# Nanobody design against an HTH merR-type domain-containing protein

The target was an HTH merR-type domain-containing protein from Lactobacillaceae.

Target sequence: MRIQEMAAESGLTTYALRFYERKGLVTPKRDARGDRDYSPVEQSAVHRIAMYRRAGLSVEEIKAIFTGMPTTEMITLLRTTRDKTIAQRQAMDETIAYLGEKIAHEEGRLKDGGQHIPTPSEDVDNDGLADN

Starting nanobody, numbered sequentially along the chain: EVQLAESGGGLVEPGGSLRLSCAASGRSISIYDMGWGRQAPGKQRELVATISDDGYKAYVDSVKGRFTISRDNAKNTVYLQMNSLKPEDTAVYYCNAATIGLGGLYRESWGQGTQVTVSS

Folding the sequences together gives this model.
Amino acid sequence: MRIQEMAAESGLTTYALRFYERKGLVTPKRDARGDRDYSPVEQSAVHRIAMYRRAGLSVEEIKAIFTGMPTTEMITLLRTTRDKTIAQRQAMDETIAYLGEKIAHEEGRLKDGGQHIPTPSEDVDNDGLADN
Amino acid sequence: EVQLAESGGGLVEPGGSLRLSCAASGRSISIYDMGWGRQAPGKQRELVATISDDGYKAYVDSVKGRFTISRDNAKNTVYLQMNSLKPEDTAVYYCNAATIGLGGLYRESWGQGTQVTVSS
């Protein structure tokens, strides 16, 4: 598999793939033209790198995993990553609920005959919302 | 340590199909990257298909579209469905298990192999 196909399949850029190679996370062989060839081993490594990067792990954390992070440290890292992901999901749920409330408010304004509501002050410190 | 036992090899005509099985024991395969390698007479063993612990599949170009790797973690078993078989697929097929072990060692285990012969 060539670097362009590997990038497309993994959702990574070719720049990122070259960077991970320089960091020693993946070592594709070179063909007769000097082009990278990703075998099943390298394809699996790239897939795992992409997953860990999406989960918010640093390059150094991924390198530690690939080179044999101690079991206690691995458990702590995985727990911390899971807890951060749960918190992010909760923040997204709160944002979705807020947007739903704003949509309902604006829909109610349309039902009230579409009266023009005066634009709040252009002062950037004033949010158009009067709530807490 | 994980032990691997392959089965399902045999003699088949060109264009035929075989399904290889790899029964694992001693440890659960759920934490392993599993794979199939093959060794033709006079050649080095090559990995031809892999499946990650989370189900990502990868193949060499020579088998892509013809072979399908799968895993059943509940049965502790890995499969290789081989379709449209060619004489050049003739080899001993070996199951492989790999993971990052305690203390940083990359662990690999291979089975004893099963013979696949494709001849007219």
């Amino acid at each position: 598999m060539r670097i362009q196909e590997m990038a497309a399949e993994s959702g990574l850029t070719t720049y990122a793939l070259r960077f991970y190679e320089r960091k020693g996370l993946v070592t594709p062989k070179r063909d007769a033209r000097g082009d990278r060839d990703y075998s099943p081993v390298e394809q699996s490594a790239v897939h795992r790198i992409a997953m860990y990067r999406r989960a918010g792990l640093s390059v150094e954390e991924i390198k530690a995993i690939f080179t044999g992070m101690p079991t206690t440290e691995m458990i702590t890292l995985l727990r911390t990553t899971r807890d951060k992901t749960i918190a992010q999901r909760q923040a997204m749920d709160e944002t979705i609920a807020y947007l739903g409330e704003k949509i309902a408010h604006e829909e109610g304004r349309l039902k009230d005959g579409g009266q023009h509501i005066p634009t709040p002050s252009e002062d950037v410190d004033n949010d158009g919302l009067a709530d807490n | 340590e994980v032990q691997l036992a392959e089965s399902g090899g045999g003699l088949v005509e060109p264009g035929g199909s075989l399904r290889l099985s790899c029964a694992a024991s001693g440890r659960s395969i759920s934490i392993y990257d599993m794979g199939w390698g093959r060794q033709a007479p006079g050649k080095q063993r090559e990995l031809v298909a892999t499946i990650s612990d989370d189900g990502y599949k990868a193949y060499v170009d020579s088998v892509k579209g013809r072979f399908t790797i799968s895993r059943d973690n509940a049965k502790n078993t890995v499969y290789l469905q081989m379709n449209s078989l060619k004489p050049e697929d003739t080899a001993v097929y070996y199951c492989n298990a790999a993971t990052i072990g305690l203390g940083g060692l990359y662990r690999e285990s291979w089975g004893q192999g099963t013979q696949v012969t494709v001849s007219s």

All structures and binding outcomes were computational predictions, not laboratory measurements.

## 1. Mutant A58G

With A58G in place, the binder was predicted to underperform the template, the best design so far, which here was the starting nanobody. A58, in the binder's CDR2, had rested against target P40 and Q43, whereas the mutant could not be placed reliably. Glycine removes a methyl group and loosens the backbone, and either effect may have cost a close fit. The change was discarded.

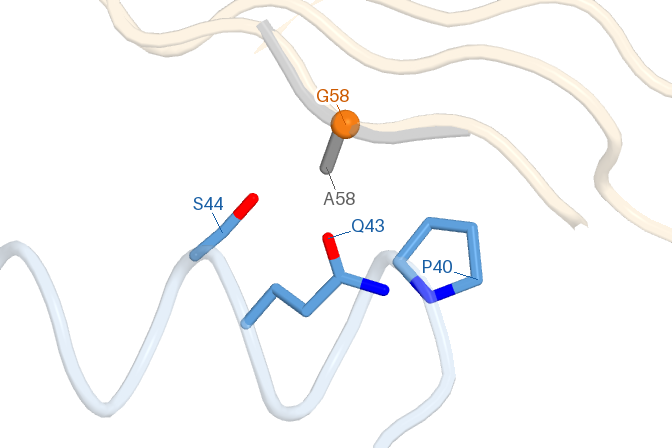
A58G laid onto the template's pose near target P40, Q43 and S44, with the old side chain gray, the new one orange and target residues blue. The close-ups each come from a single predicted structure, whose polar contacts are dashed; only those that persist from model to model count as bonds in the text.

## 2. Mutant L102P

The binding prediction for L102P was essentially no change. In the binder's CDR3, leucine had lain against target T71, while proline met M74 instead. One small contact apparently substituted for another, despite proline's more constrained backbone. The template kept L102.

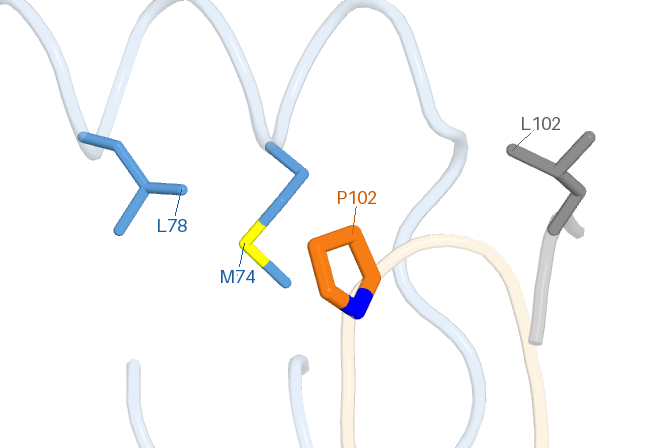
L102P near target M74 and L78, with the old binder laid onto the new pose.

## 3. Mutant Y59T

When Y59T was modeled, it appeared to impair binding. Binder Y59, in CDR2, had only grazed target P40 and Q43, yet the threonine mutant had no dependable pose. Such light contacts did not explain the loss, although the aromatic ring may have supported the binder's own structure. The template was retained.

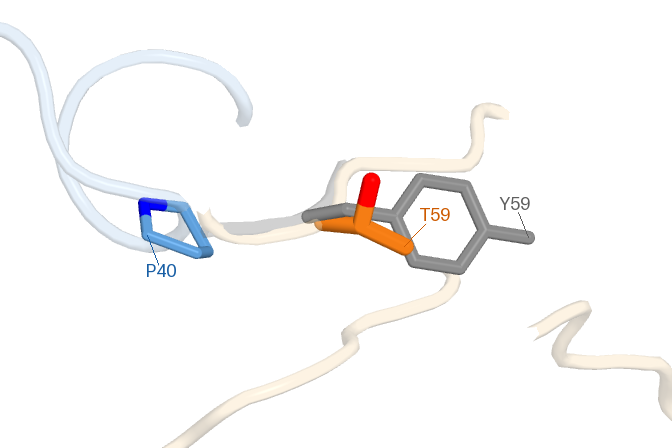
Y59T laid onto the template's pose near target P40.

## 4. Mutant Y56K, A58I, I100T

In the presence of Y56K, A58I and I100T, predicted binding was diminished. In CDR2, binder Y56 had hydrogen-bonded to target E9 and packed against E9, Q43, S44 and H47, while A58 had met P40 and Q43. I100, in CDR3, had only brushed target I65 and F66.

The mutant's placement was uncertain. Loss of the ring at 56 or crowding at 58 could have been responsible, but the changes could not be separated. None was kept.

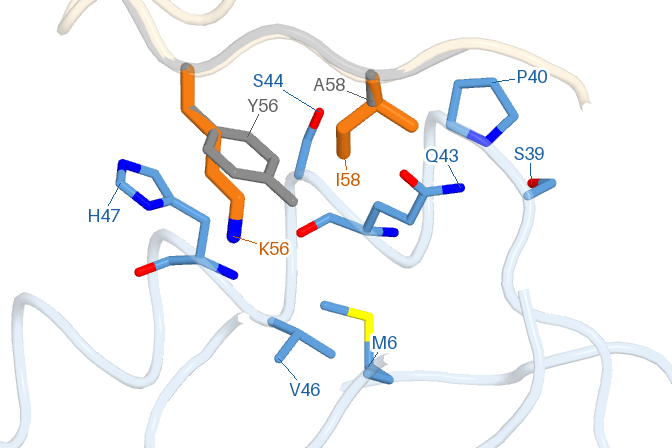
Y56K and A58I laid onto the template's pose near target P40, Q43, S44 and H47.

## 5. Mutant Y59F

Versus the template, the Y59F mutant was predicted to be the stronger binder. Where tyrosine had made only glancing contact with target P40 and Q43, F59 formed a backbone hydrogen bond to Q43. Binder L102 also gained a contact with target F66.

Phenylalanine keeps the ring but lacks the hydroxyl, and its side chain could not have supplied that bond. The benefit was therefore probably indirect, through a small adjustment in fit. This mutant became the template.

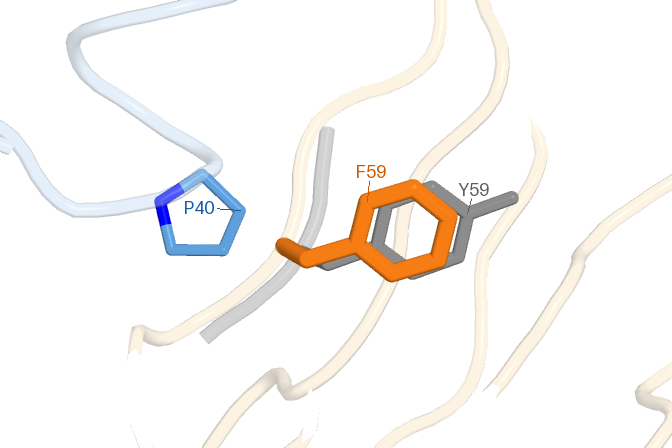
Y59F beside target P40.

## 6. Mutant F59I

With F59I in place, the binder was predicted to fall far short of the template. F59 had made the backbone hydrogen bond to target Q43, but the isoleucine mutant could not be positioned with confidence. Isoleucine, like threonine, branches close to the backbone and has no ring. Their shared losses suggested that position 59 needed an aromatic shape, and that hydrophobicity alone was insufficient. F59 stayed.

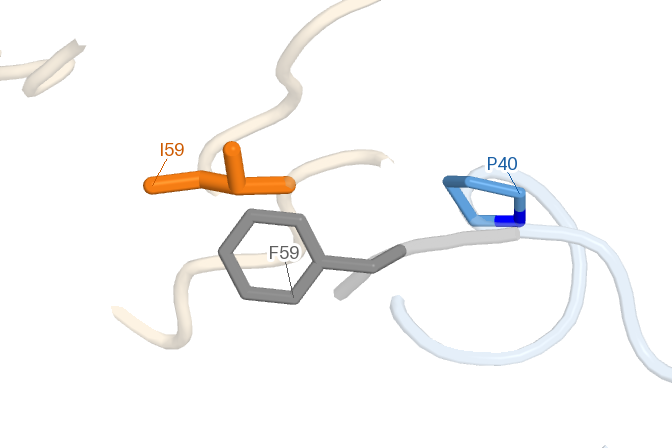
F59I beside target P40.

## 7. Mutant D33G

The prediction for D33G was a large loss of binding. Binder D33, in CDR1, had formed a salt bridge with target R48, and no reliable complex emerged without it. Glycine offers nothing to pair with arginine's positive charge, so the missing carboxylate was the likely cause, perhaps compounded by a more flexible loop. The template kept D33.

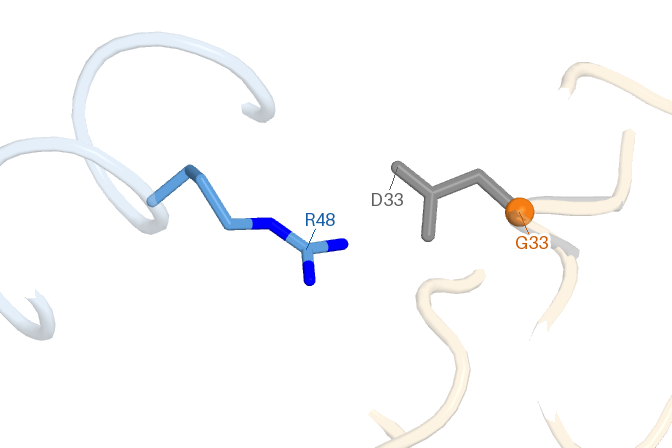
D33G laid onto the template's pose near target R48.

## 8. Mutant S52I

Modeling indicated that S52I greatly enhanced binding. The small serine in the binder's CDR2 had scarcely reached target H47 and R48, whereas isoleucine packed against S44 and R48. The pose shifted, and binder L102 lost its contact with target F66.

Although arginine ends in a charged group, its hydrocarbon stem can accept nonpolar packing. Isoleucine probably filled spare room along this face of the target helix, more than repaying the lost CDR3 contact. The mutant, carrying I52 and F59, became the template.

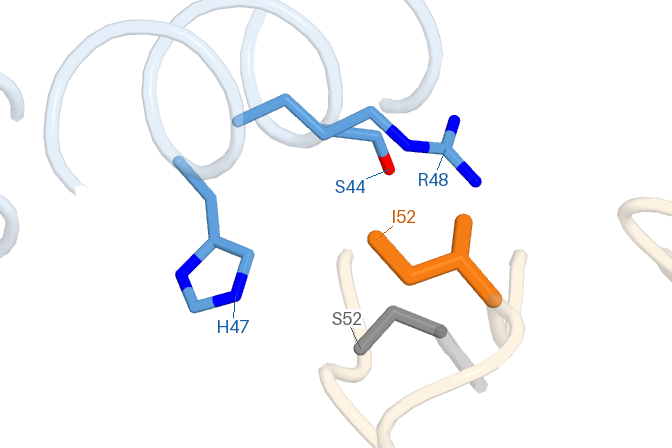
S52I among target S44, H47 and R48.

## 9. Mutant Y56Q

In the presence of Y56Q, modeled binding was sharply reduced. Binder Y56 had hydrogen-bonded to target E9 while lying across Q43, S44 and H47, and the glutamine mutant had no convincing pose. Glutamine can donate hydrogen bonds but lacks a broad, rigid face, which suggested that polarity could not replace the ring's packing. The change was dropped.

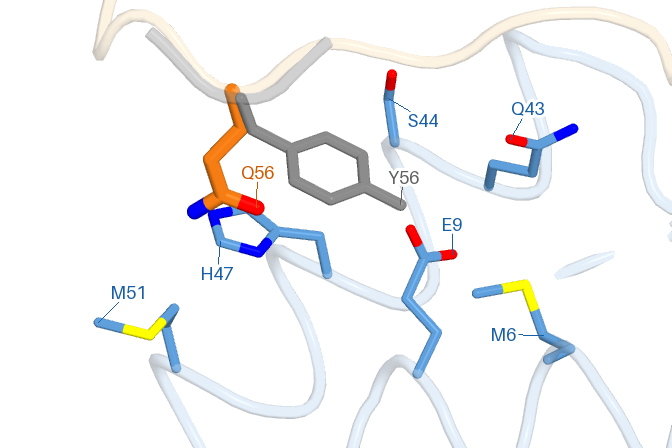
Y56Q laid onto the template's pose near target E9, Q43, S44 and H47.

## 10. Mutant T50N, F59Y, T99R

Compared with the template, the mutant combining T50N, F59Y and T99R was predicted to bind more strongly. In CDR2, N50 preserved threonine's packing on target P40 and its hydrogen bond to S44. The restored Y59 kept the backbone hydrogen bond to Q43, showing that this bond did not require phenylalanine. Neither threonine nor arginine at CDR3 position 99 touched the target consistently, although neighboring I100 moved from target F66 to G68.

These similar contacts left the gain unexplained, and no single change could be credited. All three passed into the new template, alongside I52.

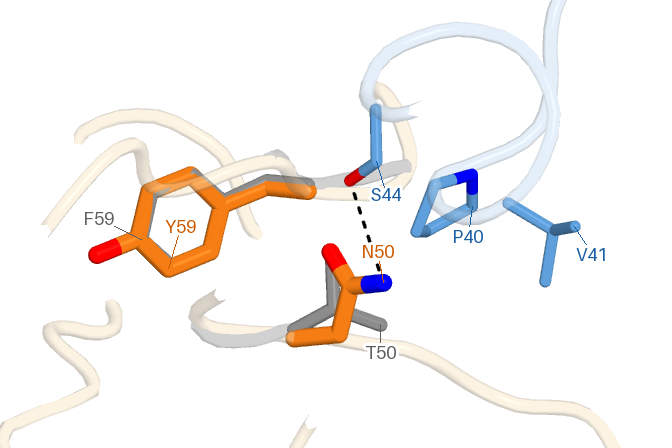
T50N and F59Y near target P40, V41 and S44.

## 11. Mutant D54S

With D54S in place, the binder was expected to underperform the template. In CDR2, D54 had both hydrogen-bonded to and packed against target H47. Serine kept a hydrogen bond to H47 but packed against M51 instead. Because the bond survived, the loss may have reflected a weaker neutral partner for histidine, or less negative charge near target R48. D54 was retained.

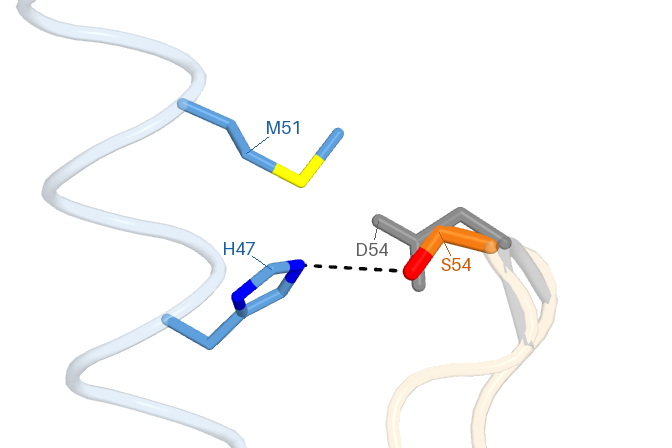
D54S beside target H47 and M51.

## 12. Mutant I100L

The computed result for I100L was about the same binding as before. Isoleucine in the binder's CDR3 had touched target G68, while leucine extended across F66, T67 and G68. The wider contact brought no evident advantage, suggesting that this patch accepted either aliphatic shape. The template kept I100.

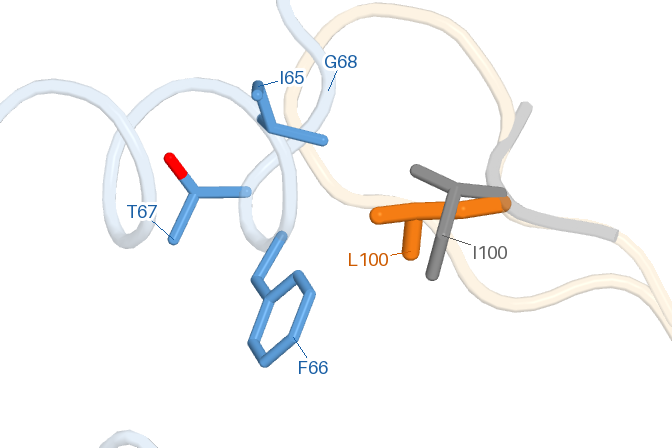
I100L near target I65, F66, T67 and G68.

## 13. Mutant Y56K

Modeled on its own, Y56K appeared to impair binding severely. Tyrosine's hydrogen bond to target E9 and its packing on Q43, S44 and H47 gave way to an unresolved pose. Lysine could in principle pair with E9, but its narrow, flexible chain was probably a poor substitute for the ring. This result made Y56K a plausible contributor to the loss in mutant 4, without clearing the other changes there. The template was unchanged.

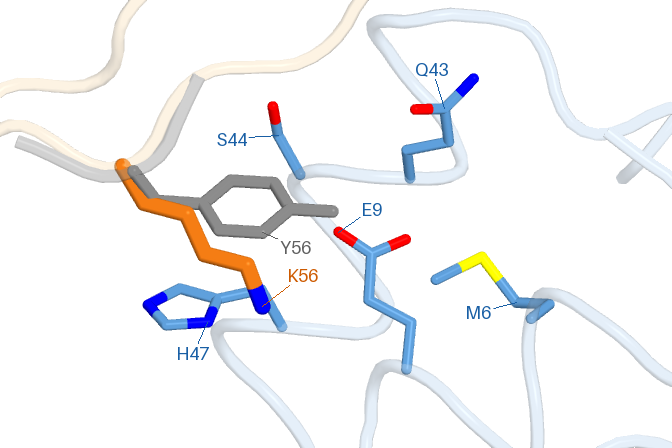
Y56K laid onto the template's pose near target E9, Q43, S44 and H47.

## 14. Mutant I52F, Y56L, G104Y

In the presence of I52F, Y56L and G104Y, predicted binding fell steeply. Binder I52 had packed on target S44 and R48, Y56 had bonded to E9 and covered Q43, S44 and H47, and G104 in CDR3 had just skimmed T67 and G68.

No trustworthy pose was obtained. Removing the ring at 56 was consistent with earlier losses, but new rings at 52 and 104 might also have crowded the interface. The cause remained open, and all three changes were discarded.

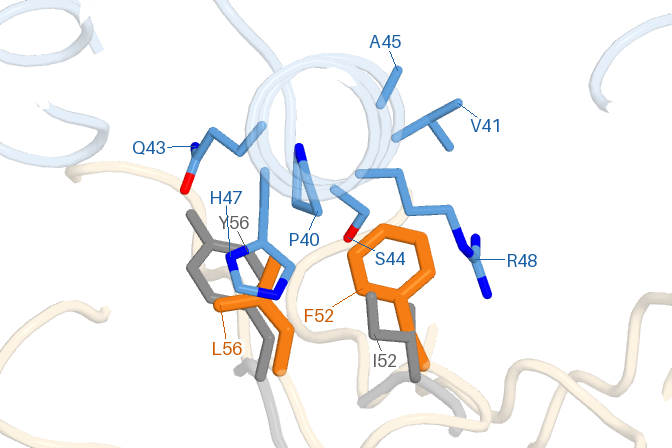
Y56L and I52F laid onto the template's pose near target Q43, S44, H47 and R48.

## 15. Mutant Y56F

Relative to the template, the Y56F mutant was predicted to be about as good a binder. Phenylalanine lost the hydrogen bond to target E9 but preserved the packing on Q43, S44 and H47. This comparison separated tyrosine's hydroxyl from its ring. Taken with the glutamine and lysine mutants, it implied that the ring did most of the work. With no gain, the template kept Y56.

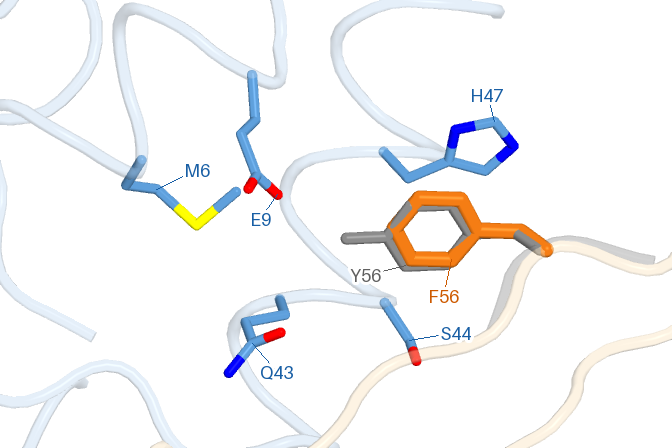
Y56F near target E9, Q43, S44 and H47.

## 16. Mutant D33E, Y56S, Y59F

With D33E, Y56S and Y59F in place, the binder was predicted to perform far below the template. Binder D33 had paired with target R48, Y56 had engaged E9, Q43, S44 and H47, and Y59 had made a backbone hydrogen bond to Q43. The mutant could not be placed reliably.

F59 had been favorable earlier, so losing the ring at 56 was the likelier cause. Glutamate preserved the charge at 33, but its extra length was never tested alone. None of the changes was adopted.

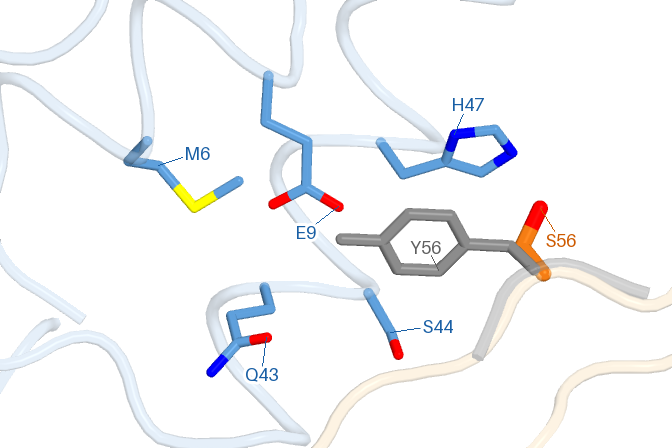
Y56S laid onto the template's pose near target E9, Q43, S44 and H47.

## What the predictions favored

The best design was mutant 10, which differed from the starting nanobody by T50N, S52I and T99R. It had a confidently modeled interface and was predicted to bind far better than the start.

Final sequence: EVQLAESGGGLVEPGGSLRLSCAASGRSISIYDMGWGRQAPGKQRELVANIIDDGYKAYVDSVKGRFTISRDNAKNTVYLQMNSLKPEDTAVYYCNAARIGLGGLYRESWGQGTQVTVSS

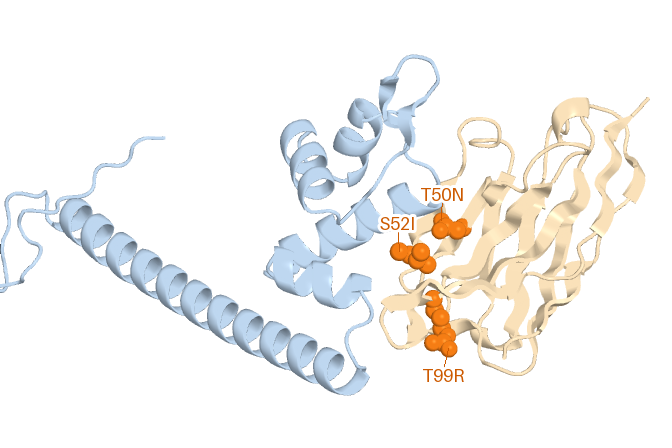
The final complex, with the target pale blue, the binder pale orange and side chains that differ from the start shown as orange spheres.

The predictions favored a binder whose CDR2 fitted closely along the target helix from P40 to R48. This called for an aromatic ring at binder position 56 over Q43, S44 and H47, and isoleucine at 52 against S44 and R48. Alanine suited position 58, and either tyrosine or phenylalanine suited 59. Asparagine or threonine at 50 supplied a hydrogen bond to S44.

Acidic side chains complemented this packing, with binder D33 and D53 pairing with target R48 and binder D54 bonding to target H47, although D53 was never varied. The framework contacts were also untested: binder V60 met target P40, K64 paired with E5, and D61 bonded to the backbone of M1 while lying near the like charges of E5 and D37. CDR3 appeared more permissive, tolerating leucine at 100 and proline at 102.

The changes to avoid, according to the predictions, were nonaromatic residues at 56 or 59, glycine at 58, and removal of the carboxylate at 33 or 54.